Scientist: The target is a YdhG-like domain-containing protein from Bacteroidota: MKTETEKVNEFMQKFNHPLQEEMDAVREIIMKANASIGEHIKWGMPSFFYKNDMATFAPKAKKYVQIVFHKGVLLDDGSGLLEGDHPERRDAKFHNMEDVKAKQSNLGKVVNNWVKIMNQ

The starting minibinder is: MTARERRARRARILLELRRRSRARGISEAEFERRVRRAFPPEEDFDLYPDPYLRLDENSPLEEIIRQ

Folding the sequences together gives this model.
Amino acid sequence: MKTETEKVNEFMQKFNHPLQEEMDAVREIIMKANASIGEHIKWGMPSFFYKNDMATFAPKAKKYVQIVFHKGVLLDDGSGLLEGDHPERRDAKFHNMEDVKAKQSNLGKVVNNWVKIMNQ
Amino acid sequence: MTARERRARRARILLELRRRSRARGISEAEFERRVRRAFPPEEDFDLYPDPYLRLDENSPLEEIIRQ
């Protein structure tokens, strides 16, 4: 029986996104930001959670890596990482590895804010 | 595939999955949790691909009924 992380590993090896290296880097940043974060496959895509689902990669955009924070409205700190005006969800987009690295600190903060909120 | 056709196919798949889930003793609450995990809500279809999946042992839908 495959673990959830094994399933995500297999997905990432087969997905072959034009920015796959950036996608791998975003996954690593999220998982390392807080040890309590789990991962699994949701809607056919890698998804990250603590207690409740936090964020899921979206597959359609080919010119950037997109990840959707399902309740991103609760996580937006005005840094510019989280985009959109939906009542609940927000998007984070990464256009290349330089962009991933520039946004790494704020991505980690968003992940830790989720854990803090979920512990309330 | 049109939105109407997608909804119809999803409905047929969910009816069969619910039948199999009940036969395997999976609780209704657990079945609904698994369905939410496998099928994006219609409002998110613009971001996520059509959940139009085949029922076979390699399909994400098979996870819904796995004991």

Colleague: All structures and binding outcomes here are computed predictions, with nothing measured in an assay.

Scientist: With the starting binder as the reference, how does the candidate E43->P + L47->F fare?

Colleague: It is predicted to bind much worse. In the reference, both residues sit in helix 3, where L47 rests against target R89 and E43 only grazes it. The candidate has no reliable placement on the target. Proline may disturb the helix, but its effect can't be separated from phenylalanine's.

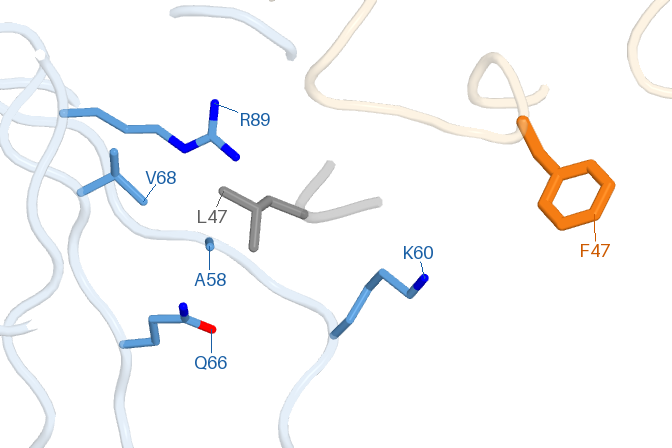
L47->F overlaid on the reference pose, with the old side chain gray, the new one orange, and target A58, K60, Q66, V68 and R89 blue. These views use one predicted model apiece and draw its polar contacts as dashes; the text follows the consensus of the predictions, so the two can differ.

Scientist: What about D44->E + L47->I, in the same helix?

Colleague: This pair is predicted to bind worse. Binder D44 forms a salt bridge with target R89, which L47 also touches, and the new contacts are uncertain. Charge and hydrophobicity are preserved, so side-chain length or branching may matter here.

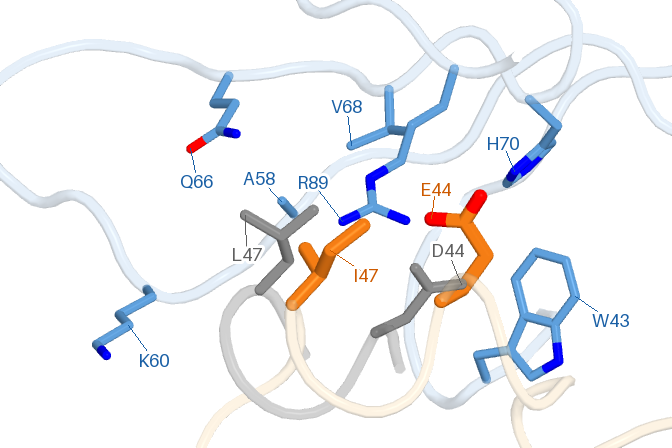
D44->E + L47->I, with target W43, A58, V68, H70 and R89.

Scientist: And F39->L, in the loop after helix 2?

Colleague: It is predicted to bind better and becomes the reference. Either side chain only brushes target W43, but helix 3 gains contacts: a backbone hydrogen bond from E43 and a salt bridge from D46, both to target R89, and packing of L47 against target A58. Binder R37 leaves target H40, and hydrogen bonds from binder D46 to target K60 and binder Y48 to target T56 disappear. The smaller leucine may let the loop and helix settle differently.

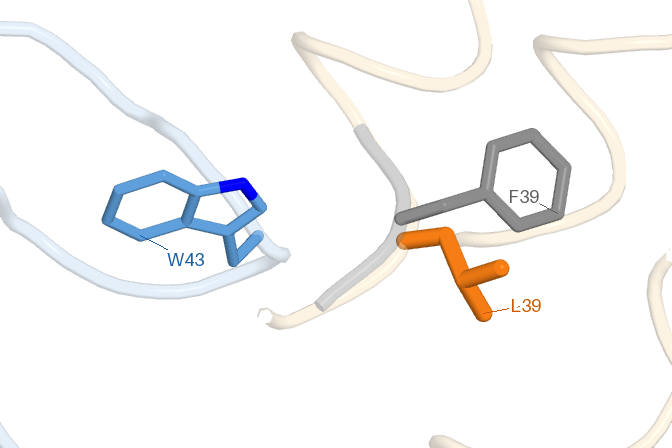
F39->L beside target W43.

Scientist: What does R36->E + A38->I do in helix 2?

Colleague: The candidate is predicted to bind much better, so both mutations join L39 in the reference. Position 36 keeps its backbone hydrogen bond to target W43 and gains a salt bridge with target K42, despite lying near the target's negative D53. Position 38 hardly touches W43 either way, and binder R37 loses its links to target E4 and I41. Offering a lysine an opposite charge plausibly helps, though I38 may contribute too.

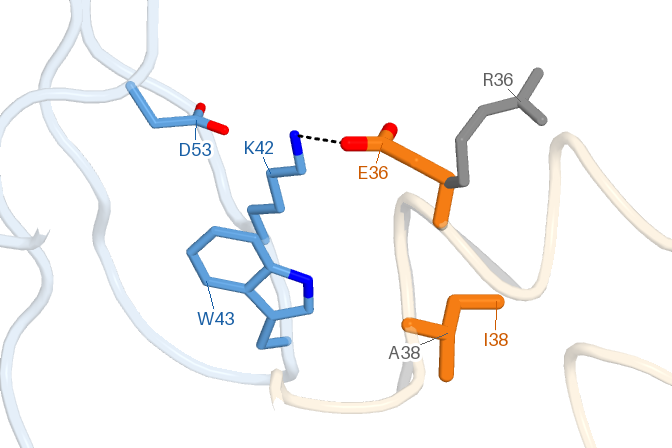
R36->E + A38->I, with target K42, W43 and D53.

Scientist: How does E36->K + L47->F compare?

Colleague: It is predicted to bind much worse. In the reference, E36 pairs with target K42, while L47 lies against target A58, V68 and R89 and shares a backbone hydrogen bond with target K60. No dependable arrangement emerges for the candidate. Lysine could repel K42, but the phenylalanine may also be responsible.

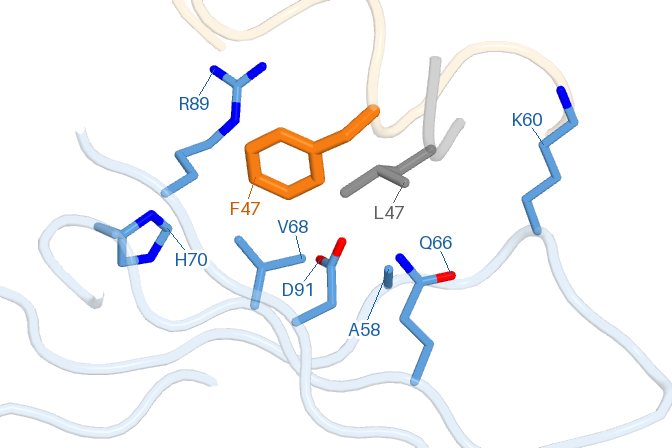
L47->F among target A58, K60, V68, R89 and D91.

Scientist: What happens with L39->Y + D44->W?

Colleague: Predicted binding is worse. Binder position 39 still only skims target W43. At position 44, the salt bridge to target R89 gives way to packing against target W43, T56, V68 and H70, and binder Y52 loses target P59. The added packing may not repay the lost charge pair, or tyrosine may suit the loop poorly.

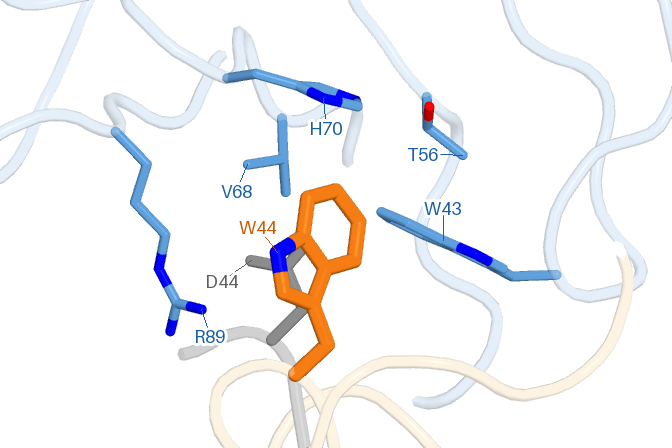
D44->W, with target W43, T56, V68, H70 and R89.

Scientist: And L47->Y alone?

Colleague: It is predicted to bind about the same, and the reference keeps leucine. Tyrosine retains the contacts with target A58, V68 and K60, but exchanges R89 for Q66 and D91, hydrogen bonding to the latter. Binder E43 trades its hydrogen bond to R89 for packing, and binder Y48 loses target M45. A ring apparently fits here, with gains and losses roughly cancelling.

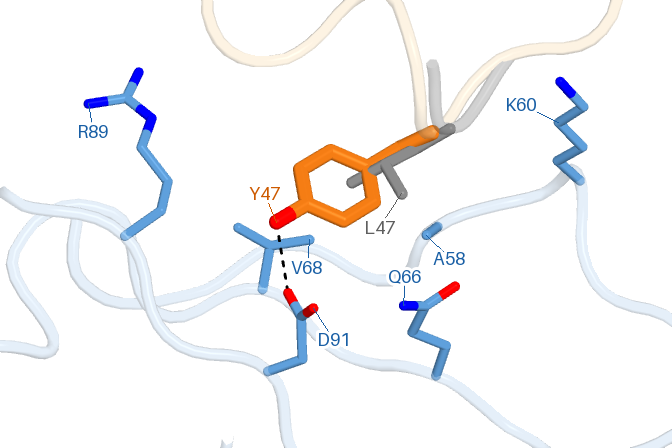
L47->Y among target A58, Q66, V68, R89 and D91.

Scientist: What about L47->M?

Colleague: That candidate is predicted to bind worse. Methionine keeps leucine's partners and adds target Q66, while binder E43 loses its backbone hydrogen bond to target R89. A more flexible side chain may cost more to hold still, so touching more of the target need not help.

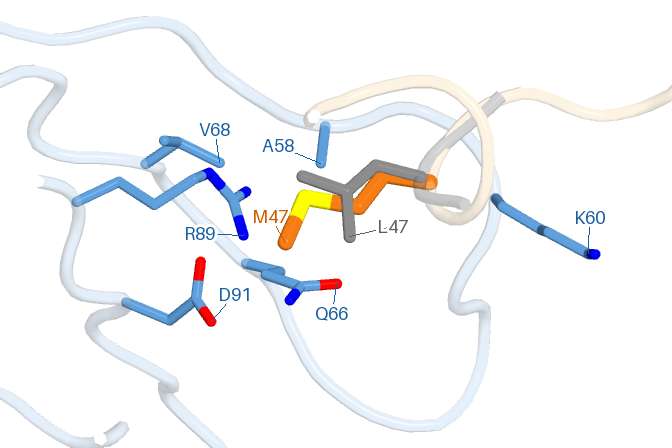
L47->M among target A58, K60, Q66, V68 and R89.

Scientist: How does I38->W + E43->Y turn out?

Colleague: It is predicted to bind much worse. The reference's I38 scarcely meets target W43, while its E43 leans on target H86 and makes a backbone hydrogen bond to R89. The candidate can't be placed reliably, so crowding by either large ring is only a possible explanation.

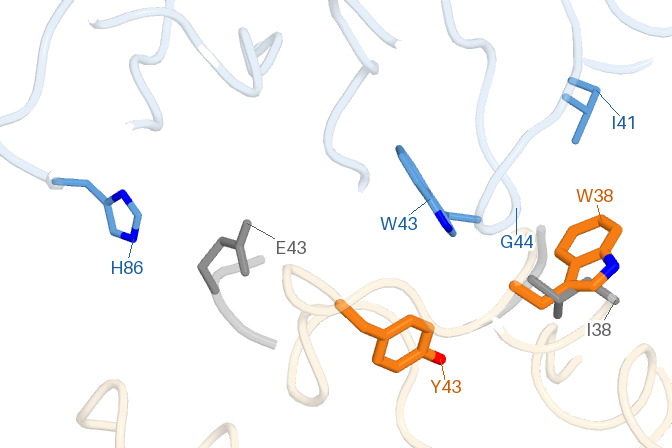
I38->W + E43->Y overlaid on the reference pose, with target I41, W43, G44 and H86.

Scientist: And I38->V + Y48->M?

Colleague: The prediction is much worse binding. Binder Y48, in the loop after helix 3, nestles against target W43, M45 and P59 and hydrogen bonds to the W43 backbone. Methionine keeps only the W43 packing. The binder shifts, its E36 loses target K42 and W43, and its R9 and E43 approach like charges, target K60 and E88 respectively. Position 38 stays peripheral, so losing the tyrosine seems the likelier cause, though it isn't isolated.

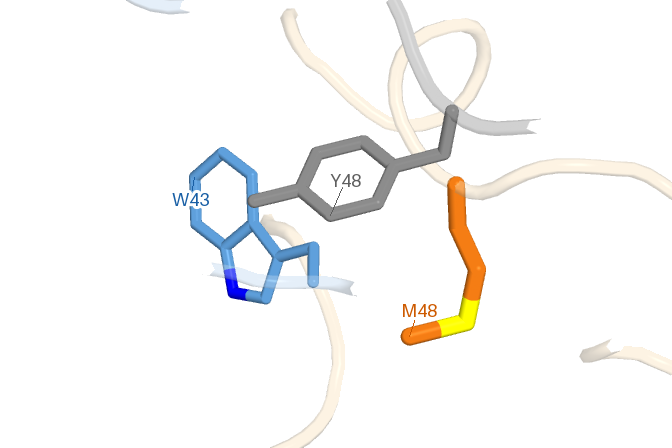
Y48->M beside target W43, with the old binder overlaid on the new pose.

Scientist: What comes of the loop mutations L39->T + P49->A?

Colleague: Together they are predicted to bind much worse. In the reference, L39 grazes target W43 and P49 sits against target P59 and K60. The candidate's contacts are unresolved. Removing proline could loosen one loop, and a polar threonine could reshape the other.

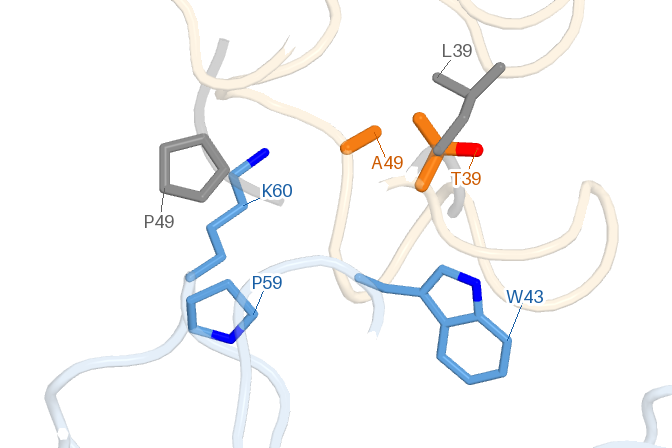
L39->T + P49->A overlaid on the reference pose, with target W43, P59 and K60.

Scientist: What about L39->F, restoring the starting residue?

Colleague: It is predicted to bind much worse. Position 39 goes from a glancing contact to a backbone hydrogen bond with target W43, yet binder Y52 loses target P59. Leucine is thus favored over phenylalanine in both backgrounds, perhaps through how it positions other residues.

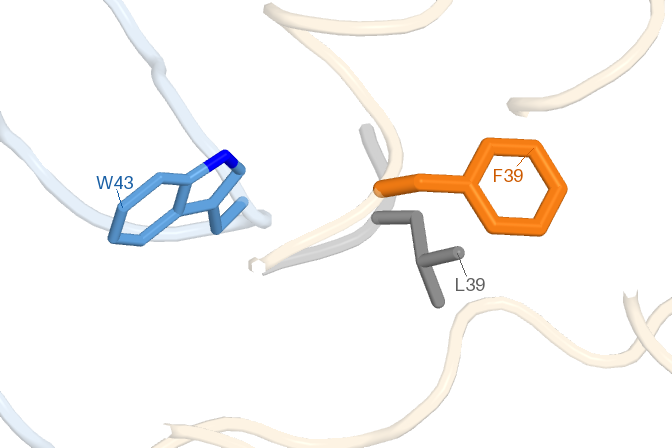
L39->F beside target W43.

Scientist: How does Y48->Q + Y52->F do?

Colleague: This candidate is predicted to bind much worse. Both loop tyrosines of the reference touch target P59, and Y48 also engages target W43 and M45. The candidate has no trustworthy pose. Glutamine can hydrogen bond but lacks the broad ring, while phenylalanine lacks the hydroxyl, and either loss could matter.

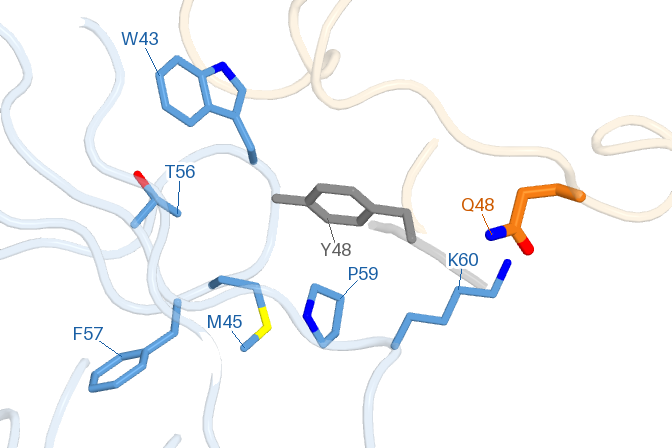
Y48->Q overlaid on the reference pose, with target W43, M45, T56 and P59.

Scientist: And R37->A + D50->Y?

Colleague: Much worse binding is predicted. Binder R37, in helix 2, pairs backbone to backbone with target W43, which alanine hardly reaches. Loop position 50 has no lasting target contact either way. Binder L47 loses target A58 and K60, binder E43 moves its hydrogen bonding from target R89 to H86, and binder Y48 gains target T56. This suggests that even backbone contacts depend on the side chains around them.

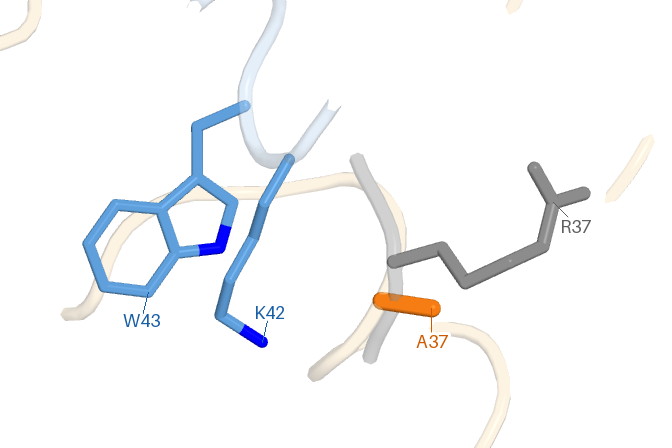
R37->A, with target K42 and W43.

Scientist: What does P51->D + E62->Y give?

Colleague: It is predicted to bind better and becomes the reference. Neither loop position 51 nor position 62 in helix 4 touches the target consistently, before or after mutation. The contacts don't explain this gain.

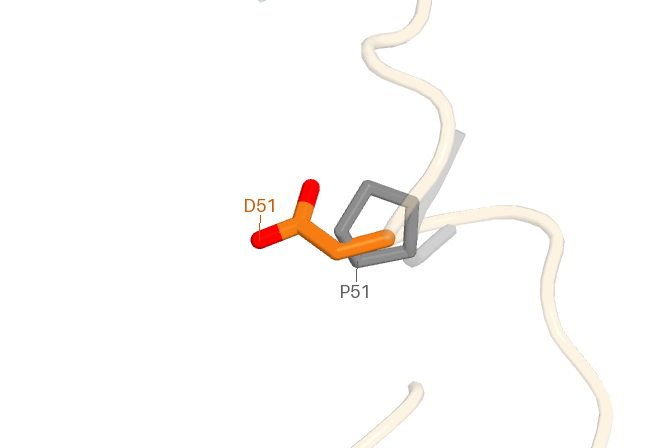
P51->D, with no target residue near enough to draw.

Scientist: How about Y48->H + Y52->R?

Colleague: It is predicted to bind much worse. In this reference, both tyrosines cover target M45 and P59, and Y48 also holds target W43. The candidate's placement is uncertain, but a smaller polar ring and a charged side chain are plausibly poor partners for that largely nonpolar patch.

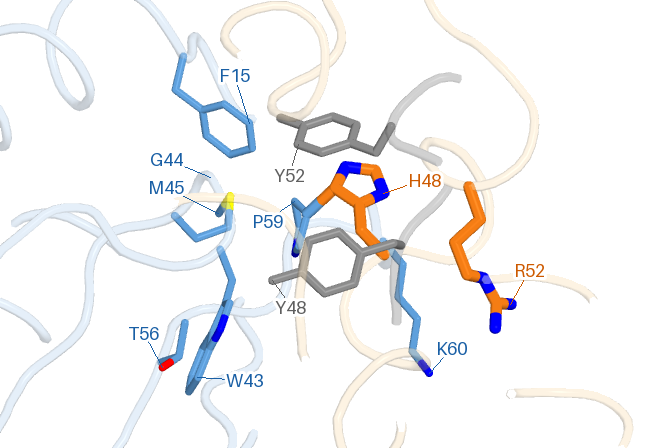
Y48->H + Y52->R overlaid on the reference pose, with target F15, W43, M45 and P59.

Scientist: What happens with P41->T, in the loop before helix 3?

Colleague: It is predicted to bind worse. The proline lies against target W43, whereas threonine makes no persistent contact. Binder P40 also leaves W43 and binder L47 leaves target V68, although binder E43 gains a hydrogen bond to target H86 and binder Y52 reaches target G44. The rigid proline probably both supplies packing and positions its neighbor.

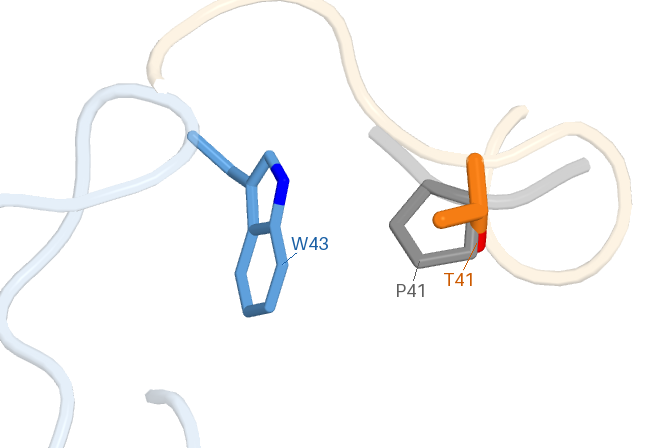
P41->T beside target W43.

Scientist: And D46->E + Y48->F?

Colleague: The pair is predicted to bind much worse. In the reference, D46 in helix 3 forms a salt bridge with target R89, and Y48 hydrogen bonds to the target's W43 backbone. Phenylalanine lacks the hydroxyl for that bond, and the longer glutamate could misplace the charge. With no reliable pose and both changed together, the cause stays open.

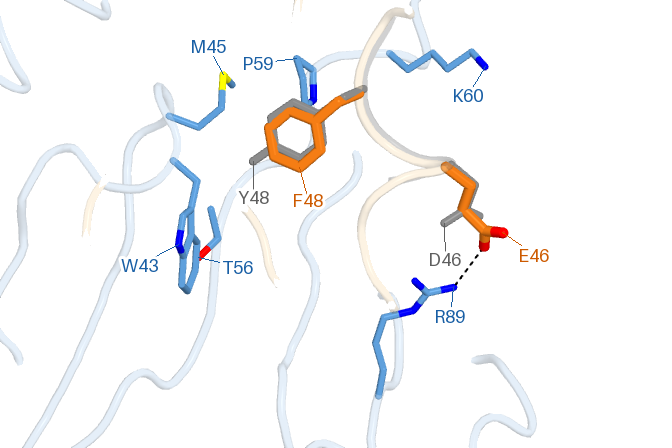
D46->E + Y48->F overlaid on the reference pose, with target W43, M45, P59 and R89.

Scientist: Which design is best overall?

Colleague: The one carrying R36->E + A38->I + F39->L + P51->D + E62->Y. It is predicted to bind much better than the start, with a confidently modelled interface. Its sequence is: MTARERRARRARILLELRRRSRARGISEAEFERRVERILPPEEDFDLYPDDYLRLDENSPLYEIIRQ

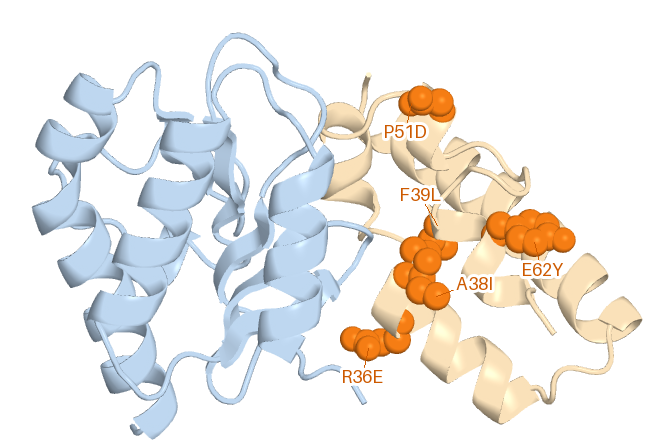
The whole final complex, with the target pale blue, the binder pale orange, and side chains that differ from the start as orange spheres.

Scientist: So what does this target want from a binder?

Colleague: The predictions favor surrounding target W43 with backbone hydrogen bonds from binder positions 36, 37 and 39 and packing from prolines at 40 and 41. Binder Y48 adds a ring and a hydrogen bond there, and together with P49 and Y52 it covers the patch around target M45 and P59.

They also favor acidic side chains facing the target's positive ones: glutamate at 36 for target K42, and aspartates at 44 and 46 for target R89. Leucine suits position 39. At 47, against target A58 and V68, leucine and tyrosine do about equally well.

The clearest things to avoid, each predicted to bind worse on its own, are phenylalanine at 39, threonine at 41 and methionine at 47. Every candidate replacing binder Y48 is predicted to bind much worse, as is the one making E36 positive. Those all carry a second mutation, so the evidence is less direct, but it favors keeping the tyrosine at 48 and the negative charge at 36.